# Side-chain replacements in a minibinder against Mediator subunit 18

The surface covered by the binder consisted mostly of β-strands, with hydrophobic patches set among charged residues and bordered by loops. It belongs to Mediator of RNA polymerase II transcription subunit 18 from Neoptera.

Target sequence: MGAQVNAAELLQQALSSNIIPNQEFLLQGSILDSAAENLLHRLRGLCDNVDASPETFSDIEMCFSLKLPTEKTPVMTVRVRRAQDVEAPLQLRYIGQPELGDRTRPTLVRSSLDIACTPHVIDFLTEMGFRLDFEYSTKGYMFRKGRMKITVSKILKNMTEPISQSYLVELSVLAPKGQDAIAEDMRIFAEQLKPLVQLEKIDYKRFAQMP

Starting 70-residue minibinder: MARKRYRVRVRIDDDVYSGSVDAVEGEKEMHLDVEHGANGVFVWVDADGNFELERLGWADEVVVEVEDED

A model of the two together, with the target as the first chain:
């Protein structure tokens, strides 16, 4: 009990001080199930492939939120990711709000904090007042090109039920703050995947700040 | 008849995320998977303009709109 209070204090301190060392750059798209094989074939030709088979993964994503009794919206949300097919530490993730004010940037950019944890992190979150909001599973393929990570994954509800007849395609880079050129590199790589998939920036605005 | 454009907008408190896709005539099951923010909201839109919302978290508003021609 007491030992895990320190991790919560460190996370809370990092968030309140805006000292999160890394940013995530992101582009997303989707493809129908029938198109997945062609995309995977293209990615094997474009990406850093040291073996004949692409890396696969099967994970559970658990989304927790902390809500005050009188508040409708959560004060904070975090995610815990657990691999189903390998023995590995849990990953506690915090994803911050996207950056505002740069309409010319070709990708979404947001603060990201990943911490490897023991399974005790779930008990810790519960004692802090977090509640599990929802969970889902992801299964798919992972490719790398330099610092870029590309995943082609199926999102599953209740461990077995695909939510759509499609794969989610994500292109991402995790990098220290201040490396703004990464977004252009990602845009250029995404062009090489057309027309098999159209990766796009998710637009982000603050509703209260719109004129 | 020919093409329809769909816009998906998700609002979480004051944060608004949006994206769009054009449905192509002749495709029976075109769709848009949209994942917004840390809350895991996914939106499925088929080629006929029917949509299903897979909200795996909380959101204050989810709107799927067909854009009219100019």
């Amino acid at each position: 009990m007491g030992a895990q209070v320190n991790a919560a204090e460190l996370l809370q301190q990092a968030l309140s001080s805006n000292i999160i060392p890394n940013q995530e750059f992101l582009l997303q798209g989707s493809i129908l199930d029938s198109a997945a094989e062609n995309l995977l074939h293209r990615l094997r030709g474009l990406c850093d492939n040291v073996d004949a088979s692409p890396e696969t993964f099967s994970d559970i994503e658990m989304c927790f939120s902390l809500k005050l009794p009188t508040e409708k919206t959560p004060v904070m949300t975090v995610r815990v990711r657990r691999a189903q097919d390998v023995e590995a530490p849990l990953q506690l993730r915090y994803i911050g709000q996207p950056e505002l004010g740069d309409r010319t940037r070709p990708t979404l950019v947001r603060s990201s904090l990943d911490i490897a944890c023991t399974p005790h992190v779930i008990d810790f979150l519960t004692e802090m007042g977090f509640r599990l909001d929802f969970e889902y599973s992801t299964k798919g393929y992972m490719f790398r090109k330099g610092r870029m990570k590309i995943t082609v994954s199926k999102i599953l509800k209740n461990m077995t039920e695909p939510i759509s007849q499609s794969y989610l395609v994500e292109l991402s880079v995790l990098a220290p703050k201040g490396q703004d050129a990464i977004a252009e590199d990602m845009r250029i790589f995404a062009e090489q995947l057309k027309p098999l998939v159209q990766l796009e920036k998710i637009d982000y605005k603050r509703f209260a700040q719109m004129p | 008849m020919a093409r329809k454009r769909y816009r998906v907008r998700v609002r979480i408190d004051d944060d608004v995320y949006s994206g769009s896709v054009d449905a192509v005539e002749g495709e029976k099951e075109m769709h848009l998977d949209v994942e917004h923010g840390a809350n895991g909201v996914f939106v499925w839109v088929d080629a006929d303009g029917n949509f299903e919302l897979e909200r795996l978290g909380w959101a204050d508003e989810v709107v799927v709109e067909v854009e009219d021609e100019d």

In the starting complex, the binder's second strand and the loop before it formed backbone hydrogen bonds with target D203, K205 and F207. Its third to fifth strands lay across target L32, F134, Y136, I155 and I163. All structures and binding effects described here were computed, and none has been tested by experiment. Each variant was compared with the parent sequence, meaning the best design up to that point, and all replacements were in the binder.

(1) The first variant was D14->I + V16->L + D33->N + N39->H. D14 and V16 had formed backbone hydrogen bonds with target F207 and K205, respectively, and V16 also rested against F207. D33 had grazed target S30 and S166, and N39 target R79 and F134. Predicted binding was weaker, so the starting design was kept. The variant could not be placed reliably on the target, and no single replacement could be blamed.

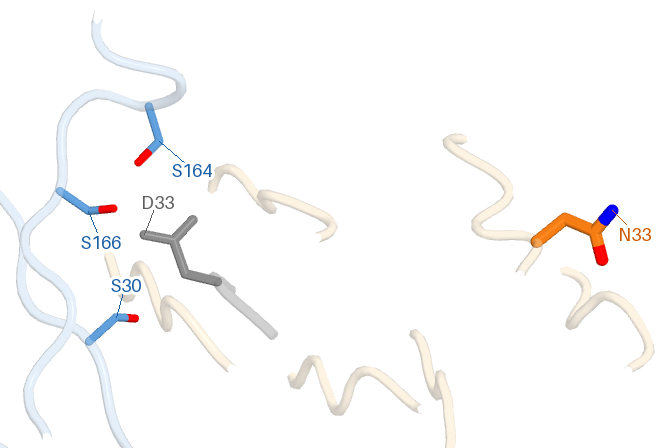
Binder D33->N near target S30, S164 and S166, with the old side chain in gray, the new one in orange and target residues in blue. Throughout, dashed lines are the polar contacts of just the one model drawn; the text follows the consensus of the predictions, so the two can differ.

(2) In D15->L + H31->L + E54->P + L56->R, the original D15 had hydrogen-bonded to target Q97 and Y204 and paired with R206. H31 had contacted target L32 and S166, E54 target K157 and I163, and L56 target F134 and Y136. The variant underperformed in silico and was dropped. No dependable binding geometry emerged. Removing salt bridges, putting proline in a strand and bringing a charge onto an aromatic patch were all plausible causes.

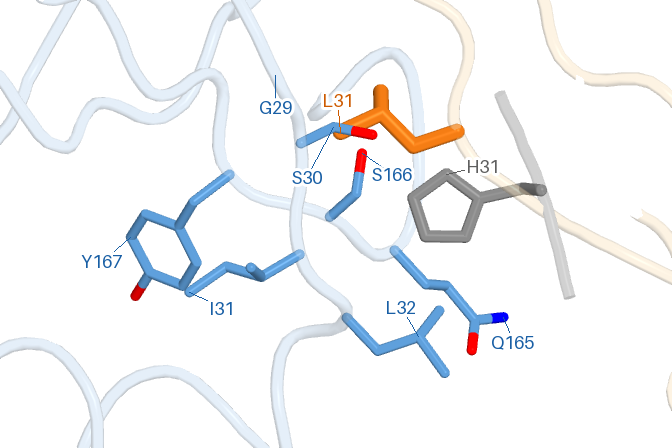
Binder H31->L with target S30, L32, S166 and their neighbors.

(3) W44->P replaced a fourth-strand tryptophan that had lain against target S164. Predicted affinity decreased, and the parent sequence was retained. The modeled complex was too uncertain to assign contacts. Proline offers much less packing surface than tryptophan and lacks the amide hydrogen used in strand pairing, and either difference may have mattered in this sequence context.

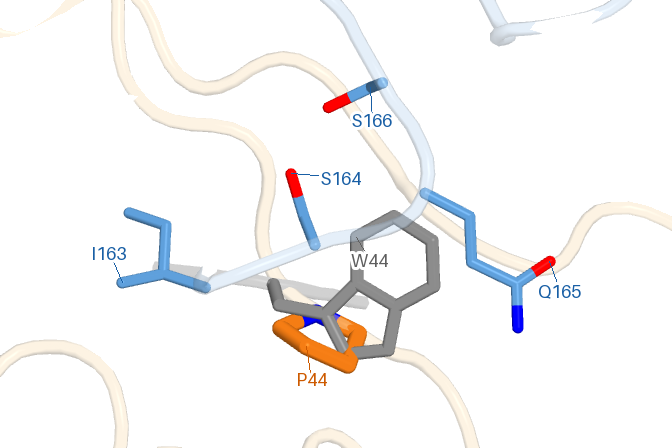
Binder W44->P beside target I163, S164, Q165 and S166.

(4) W58->V altered a loop residue that had no persistent contact with the target. This replacement was expected to hurt binding and was not kept. The binder's position became uncertain, and the contacts offered no explanation. An indirect effect of β-branched valine on the loop's shape was possible.

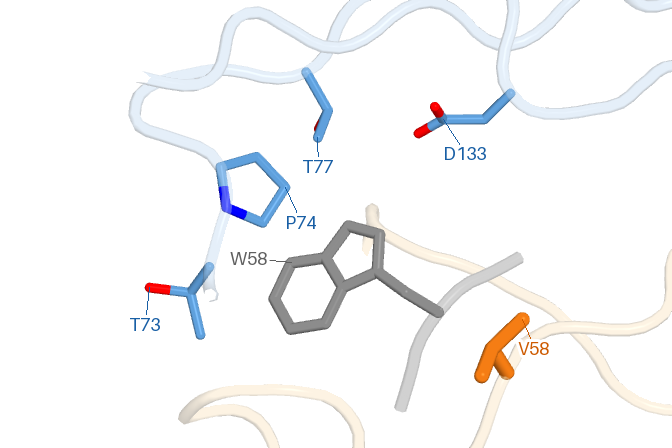
Binder W58->V with target T73, P74, T77 and D133.

(5) W58->P put proline in place of the same non-contacting tryptophan. It was predicted to boost binding, and the variant became the parent sequence. P58 made no lasting target contact either. Elsewhere, binder D15 lost its hydrogen bond to target Q97, and binder E54 and L56 lost packing against target I163 and Y136, respectively, so contacts did not explain the gain. Since valine had also removed the tryptophan, the benefit probably came from proline itself, perhaps by holding the loop in a suitable shape.

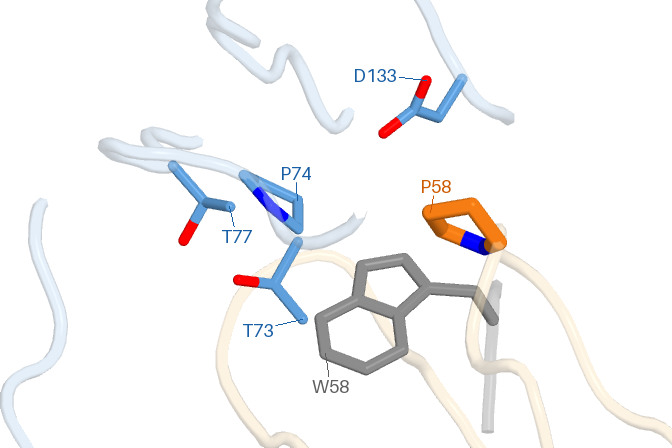
Binder W58->P with target T73, P74, T77 and D133.

(6) K28->Q neutralized a loop lysine that had brushed target L32 and Q165. Predicted binding was weaker, and K28 was kept. Q28 had no stable target contact. Binder D22 gained a hydrogen bond to target Q198, and binder E29 bonded to target S30 and S166. However, binder R5 lost its salt bridge with target E200, and binder Y17 and V24 no longer packed against target P98 and L32, respectively. The binder may have shifted, trading nonpolar packing for less useful polar contacts.

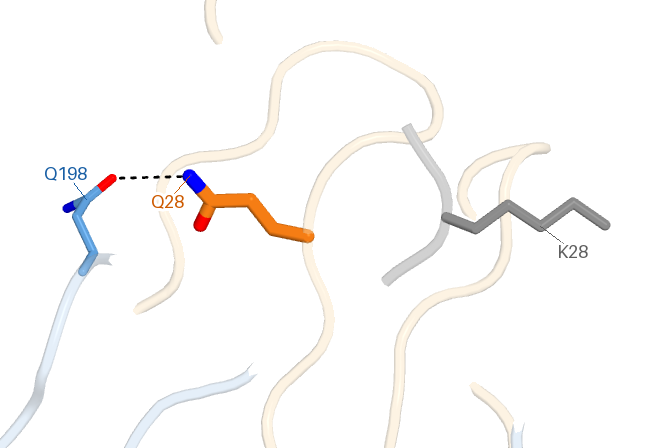
Binder K28->Q shown with target Q198.

(7) R7->H + E29->R + A38->E + E54->A changed the charge at several sites. R7 and E54 had formed salt bridges with target D203 and K157, respectively. E29 had lightly touched target L32 and I163 through S166, and A38 a patch including target T77, D133 and F134. Predicted affinity decreased sharply, and the variant was discarded. It gave no trustworthy complex. Lost salt bridges and a new acid near target D133 may have contributed, but these effects were not separated.

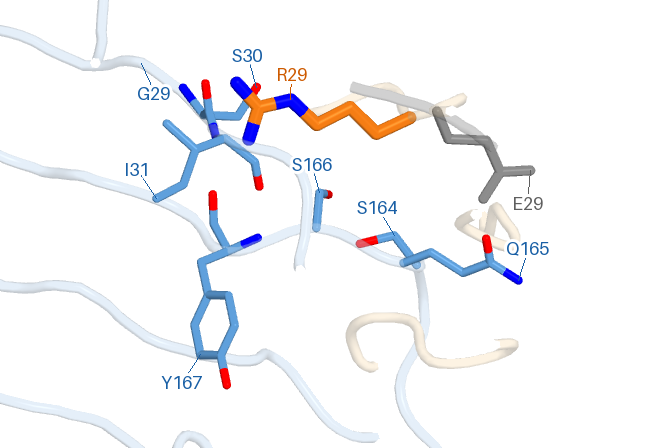
Binder E29->R near target S30, I31, S164, Q165 and S166.

(8) F42->N replaced a fourth-strand phenylalanine seated against target Y136, I155 and I163. It was predicted to diminish binding greatly, so F42 stayed. Although the new contacts could not be determined, a small polar amide was probably a poor substitute for an aromatic ring on this hydrophobic patch.

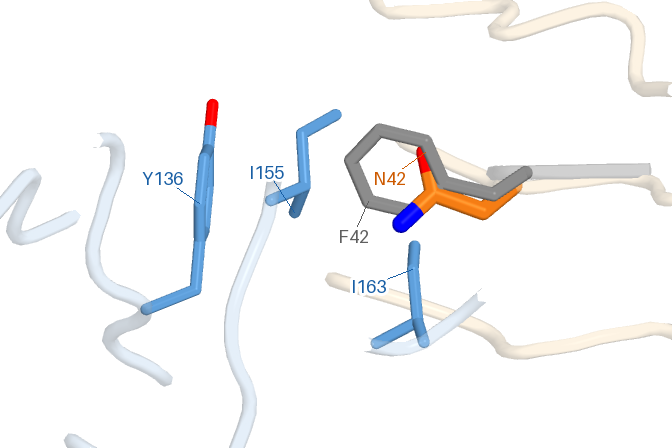
Binder F42->N facing target Y136, I155 and I163.

(9) H36->D changed a third-strand histidine in marginal contact with target R79. The variant underperformed the parent sequence in silico and was set aside. D36 formed no steady contact, even with that arginine, while binder L56 regained packing against target Y136. These changes did not account for the result, though another acid near binder D33 and E35 may have been unfavorable.

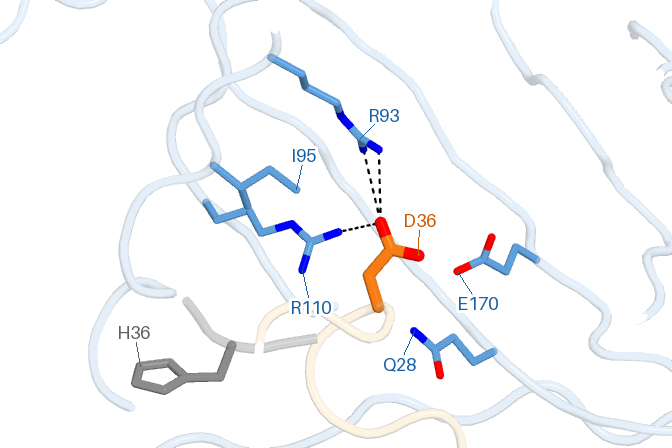
Binder H36->D with target Q28, R93, I95, R110 and E170.

(10) D15->P replaced a second-strand aspartate that had packed against target Y204 and R206, hydrogen-bonding to the former and forming a salt bridge with the latter. Predicted binding was much weaker, and D15 was retained. No reliable arrangement of the two proteins was found. Besides removing the charge, proline probably distorted the binder strand that paired with the target backbone.

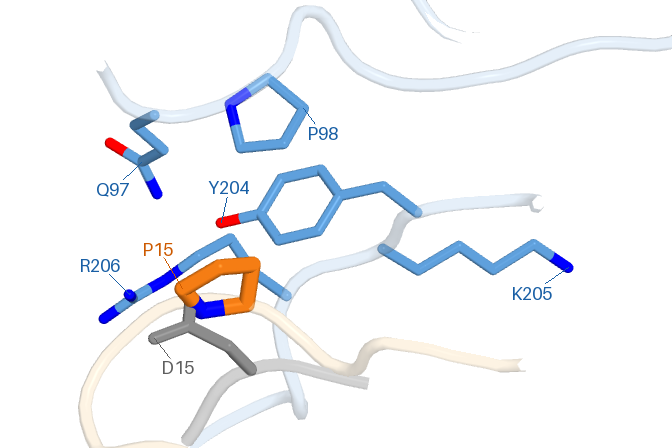
Binder D15->P alongside target Q97, P98, Y204, K205 and R206.

(11) The next variant combined S18->E + E27->D + H31->Y + F42->E. S18 had shared a backbone hydrogen bond with target D203, and E27 had rested on target L32. H31 had contacted target S166 and L168, and F42 target Y136, I155 and I163. The combination was expected to hurt binding severely and was rejected. Its position on the target was unresolved. A charge at position 42 was a likely contributor, given variant 8, although the other replacements may have added to the loss.

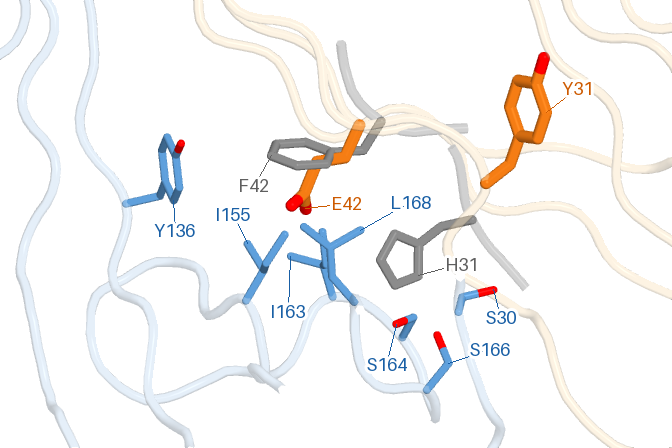
Binder F42->E + H31->Y with target S30, Y136, I155, I163, S166 and L168.

(12) D33->V replaced a third-strand aspartate that had lain against target L168, close to the like-charged E170, with a backbone hydrogen bond to target Q28. Predicted affinity increased, and V33 joined P58 in the parent sequence. Valine preserved the Q28 and L168 contacts, and binder E35 gained a hydrogen bond to target Y136. The likely benefit was relief of charge repulsion, together with a nonpolar, strand-favoring side chain next to a leucine. Asparagine had also removed this charge in variant 1, but its effect there could not be isolated.

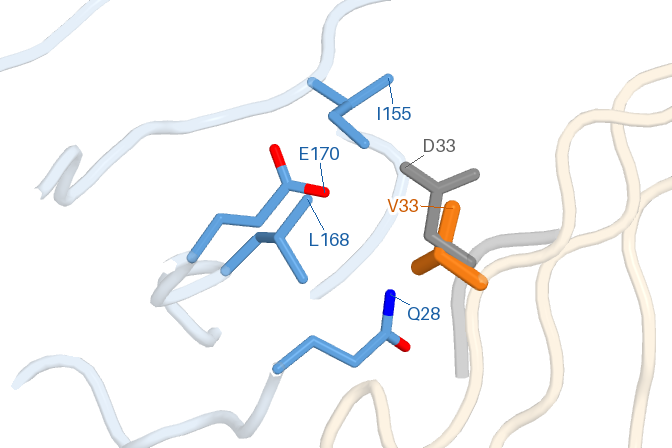
Binder D33->V among target Q28, I155, L168 and E170.

(13) In E29->V + G40->L + W44->P + D60->E, the original E29 had packed against target I31, L32 and S166, and G40 had just reached target F134. W44 had leaned on target I163, and D60 had paired with target K72. The variant outperformed the parent sequence in silico, and all four replacements were carried forward. V29 contacted target L32 and S166, L40 covered target F134 and Y136, P44 only grazed I163, and E60 kept the salt bridge. Binder A38 gained packing on target T77, while binder E27 left target L32 and binder E35 lost its bond to target Y136. Added hydrophobic coverage was a plausible cause, but no replacement could be credited alone. W44->P, unfavorable by itself in variant 3, may have been tolerated here or simply outweighed.

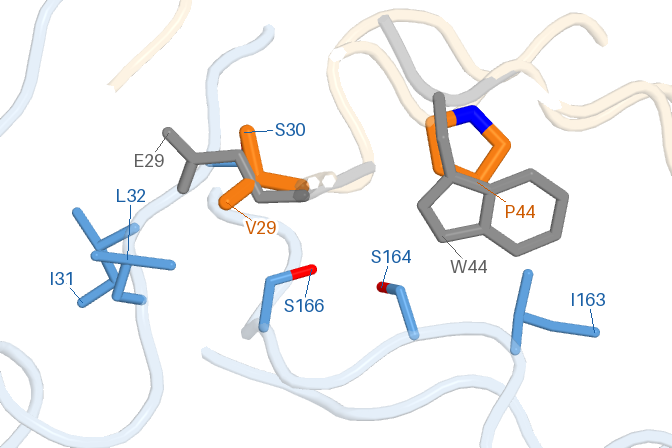
Binder E29->V + W44->P with target S30, I31, L32, I163, S164 and S166.

(14) A38->G removed the methyl group of a loop alanine that had rested against target T77. Predicted binding was essentially unchanged, and the parent sequence was kept. G38 made a backbone hydrogen bond to T77, and binder P58 packed against target P74. Binder E35 was no longer close to the like-charged target E61, but binder G37 lost its backbone bond to target R79. These gains and losses may have roughly canceled.

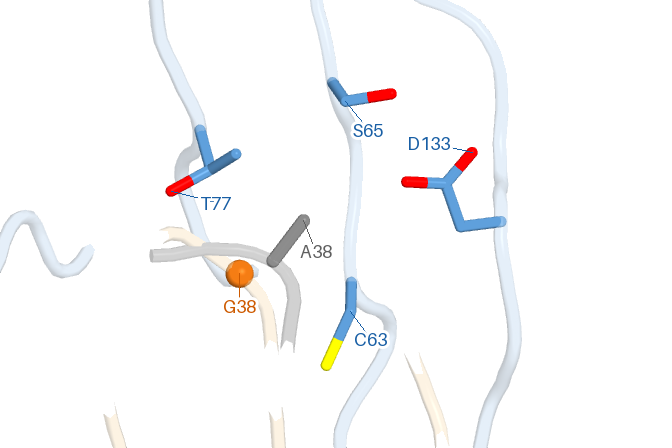
Binder A38->G near target C63, S65, T77 and D133.

(15) In R5->N + D14->A + Y17->E + F42->D, the original R5 had formed a salt bridge with target E200, and D14 a backbone bond with target F207. Y17 had nestled against target P98, I202 and Y204, and F42 against target I155 and I163. The set was predicted to diminish binding greatly and was not adopted. No credible complex was obtained. Exchanging both aromatic rings for acids probably disrupted nonpolar packing, although the individual effects remained unknown.

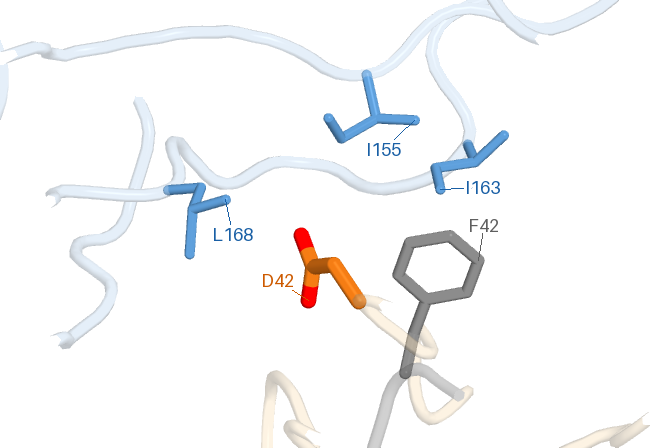
Binder F42->D opposite target I155, I163 and L168.

The best design overall was variant 13, whose modeled interface was confident and whose predicted binding was far stronger than that of the starting design. It carried E29->V + D33->V + G40->L + W44->P + W58->P + D60->E.

Final sequence: MARKRYRVRVRIDDDVYSGSVDAVEGEKVMHLVVEHGANLVFVPVDADGNFELERLGPAEEVVVEVEDED

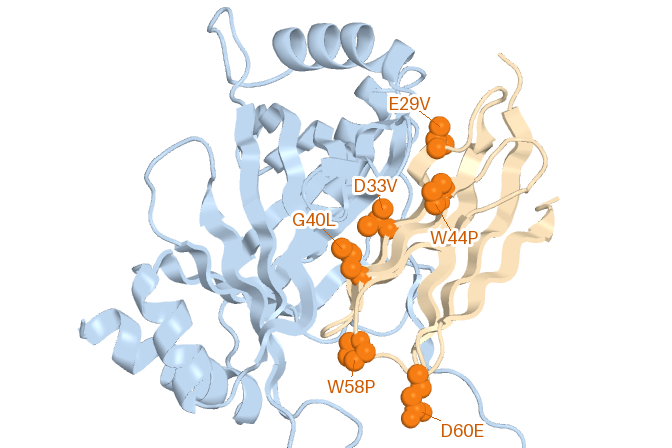
The final complex, with the target in pale blue, the binder in pale orange and side chains that differ from the start as orange spheres.

For this target, the predictions favored a binder that combined backbone pairing with a nonpolar sheet face. Binder D14, V16 and S18 paired with the target backbone from D203 to F207, with aromatic Y17 packed alongside. On the sheet, the clearest preferences were for phenylalanine at binder position 42, against target I155 and I163, and for valine over aspartate at position 33, near target L168 and E170. Hydrophobic binder residues also covered target F134 and Y136 (L40 and L56) and target L32 (V24 and V29), although none was tested alone.

Around this core, the favored design carried complementary charges. Binder R5 paired with target E200, while binder D15, E54 and E60 paired with target R206, K157 and K72, respectively, and binder E35 met target R79, R93 and R110. Proline was favored at loop position 58 despite making no steady contact. The predictions argued against polar or acidic residues at position 42, an acid at 33 or 36, glutamine at 28, valine at 58, and proline at position 15 in the pairing strand. Proline at position 44 appeared in a favored design only alongside other replacements.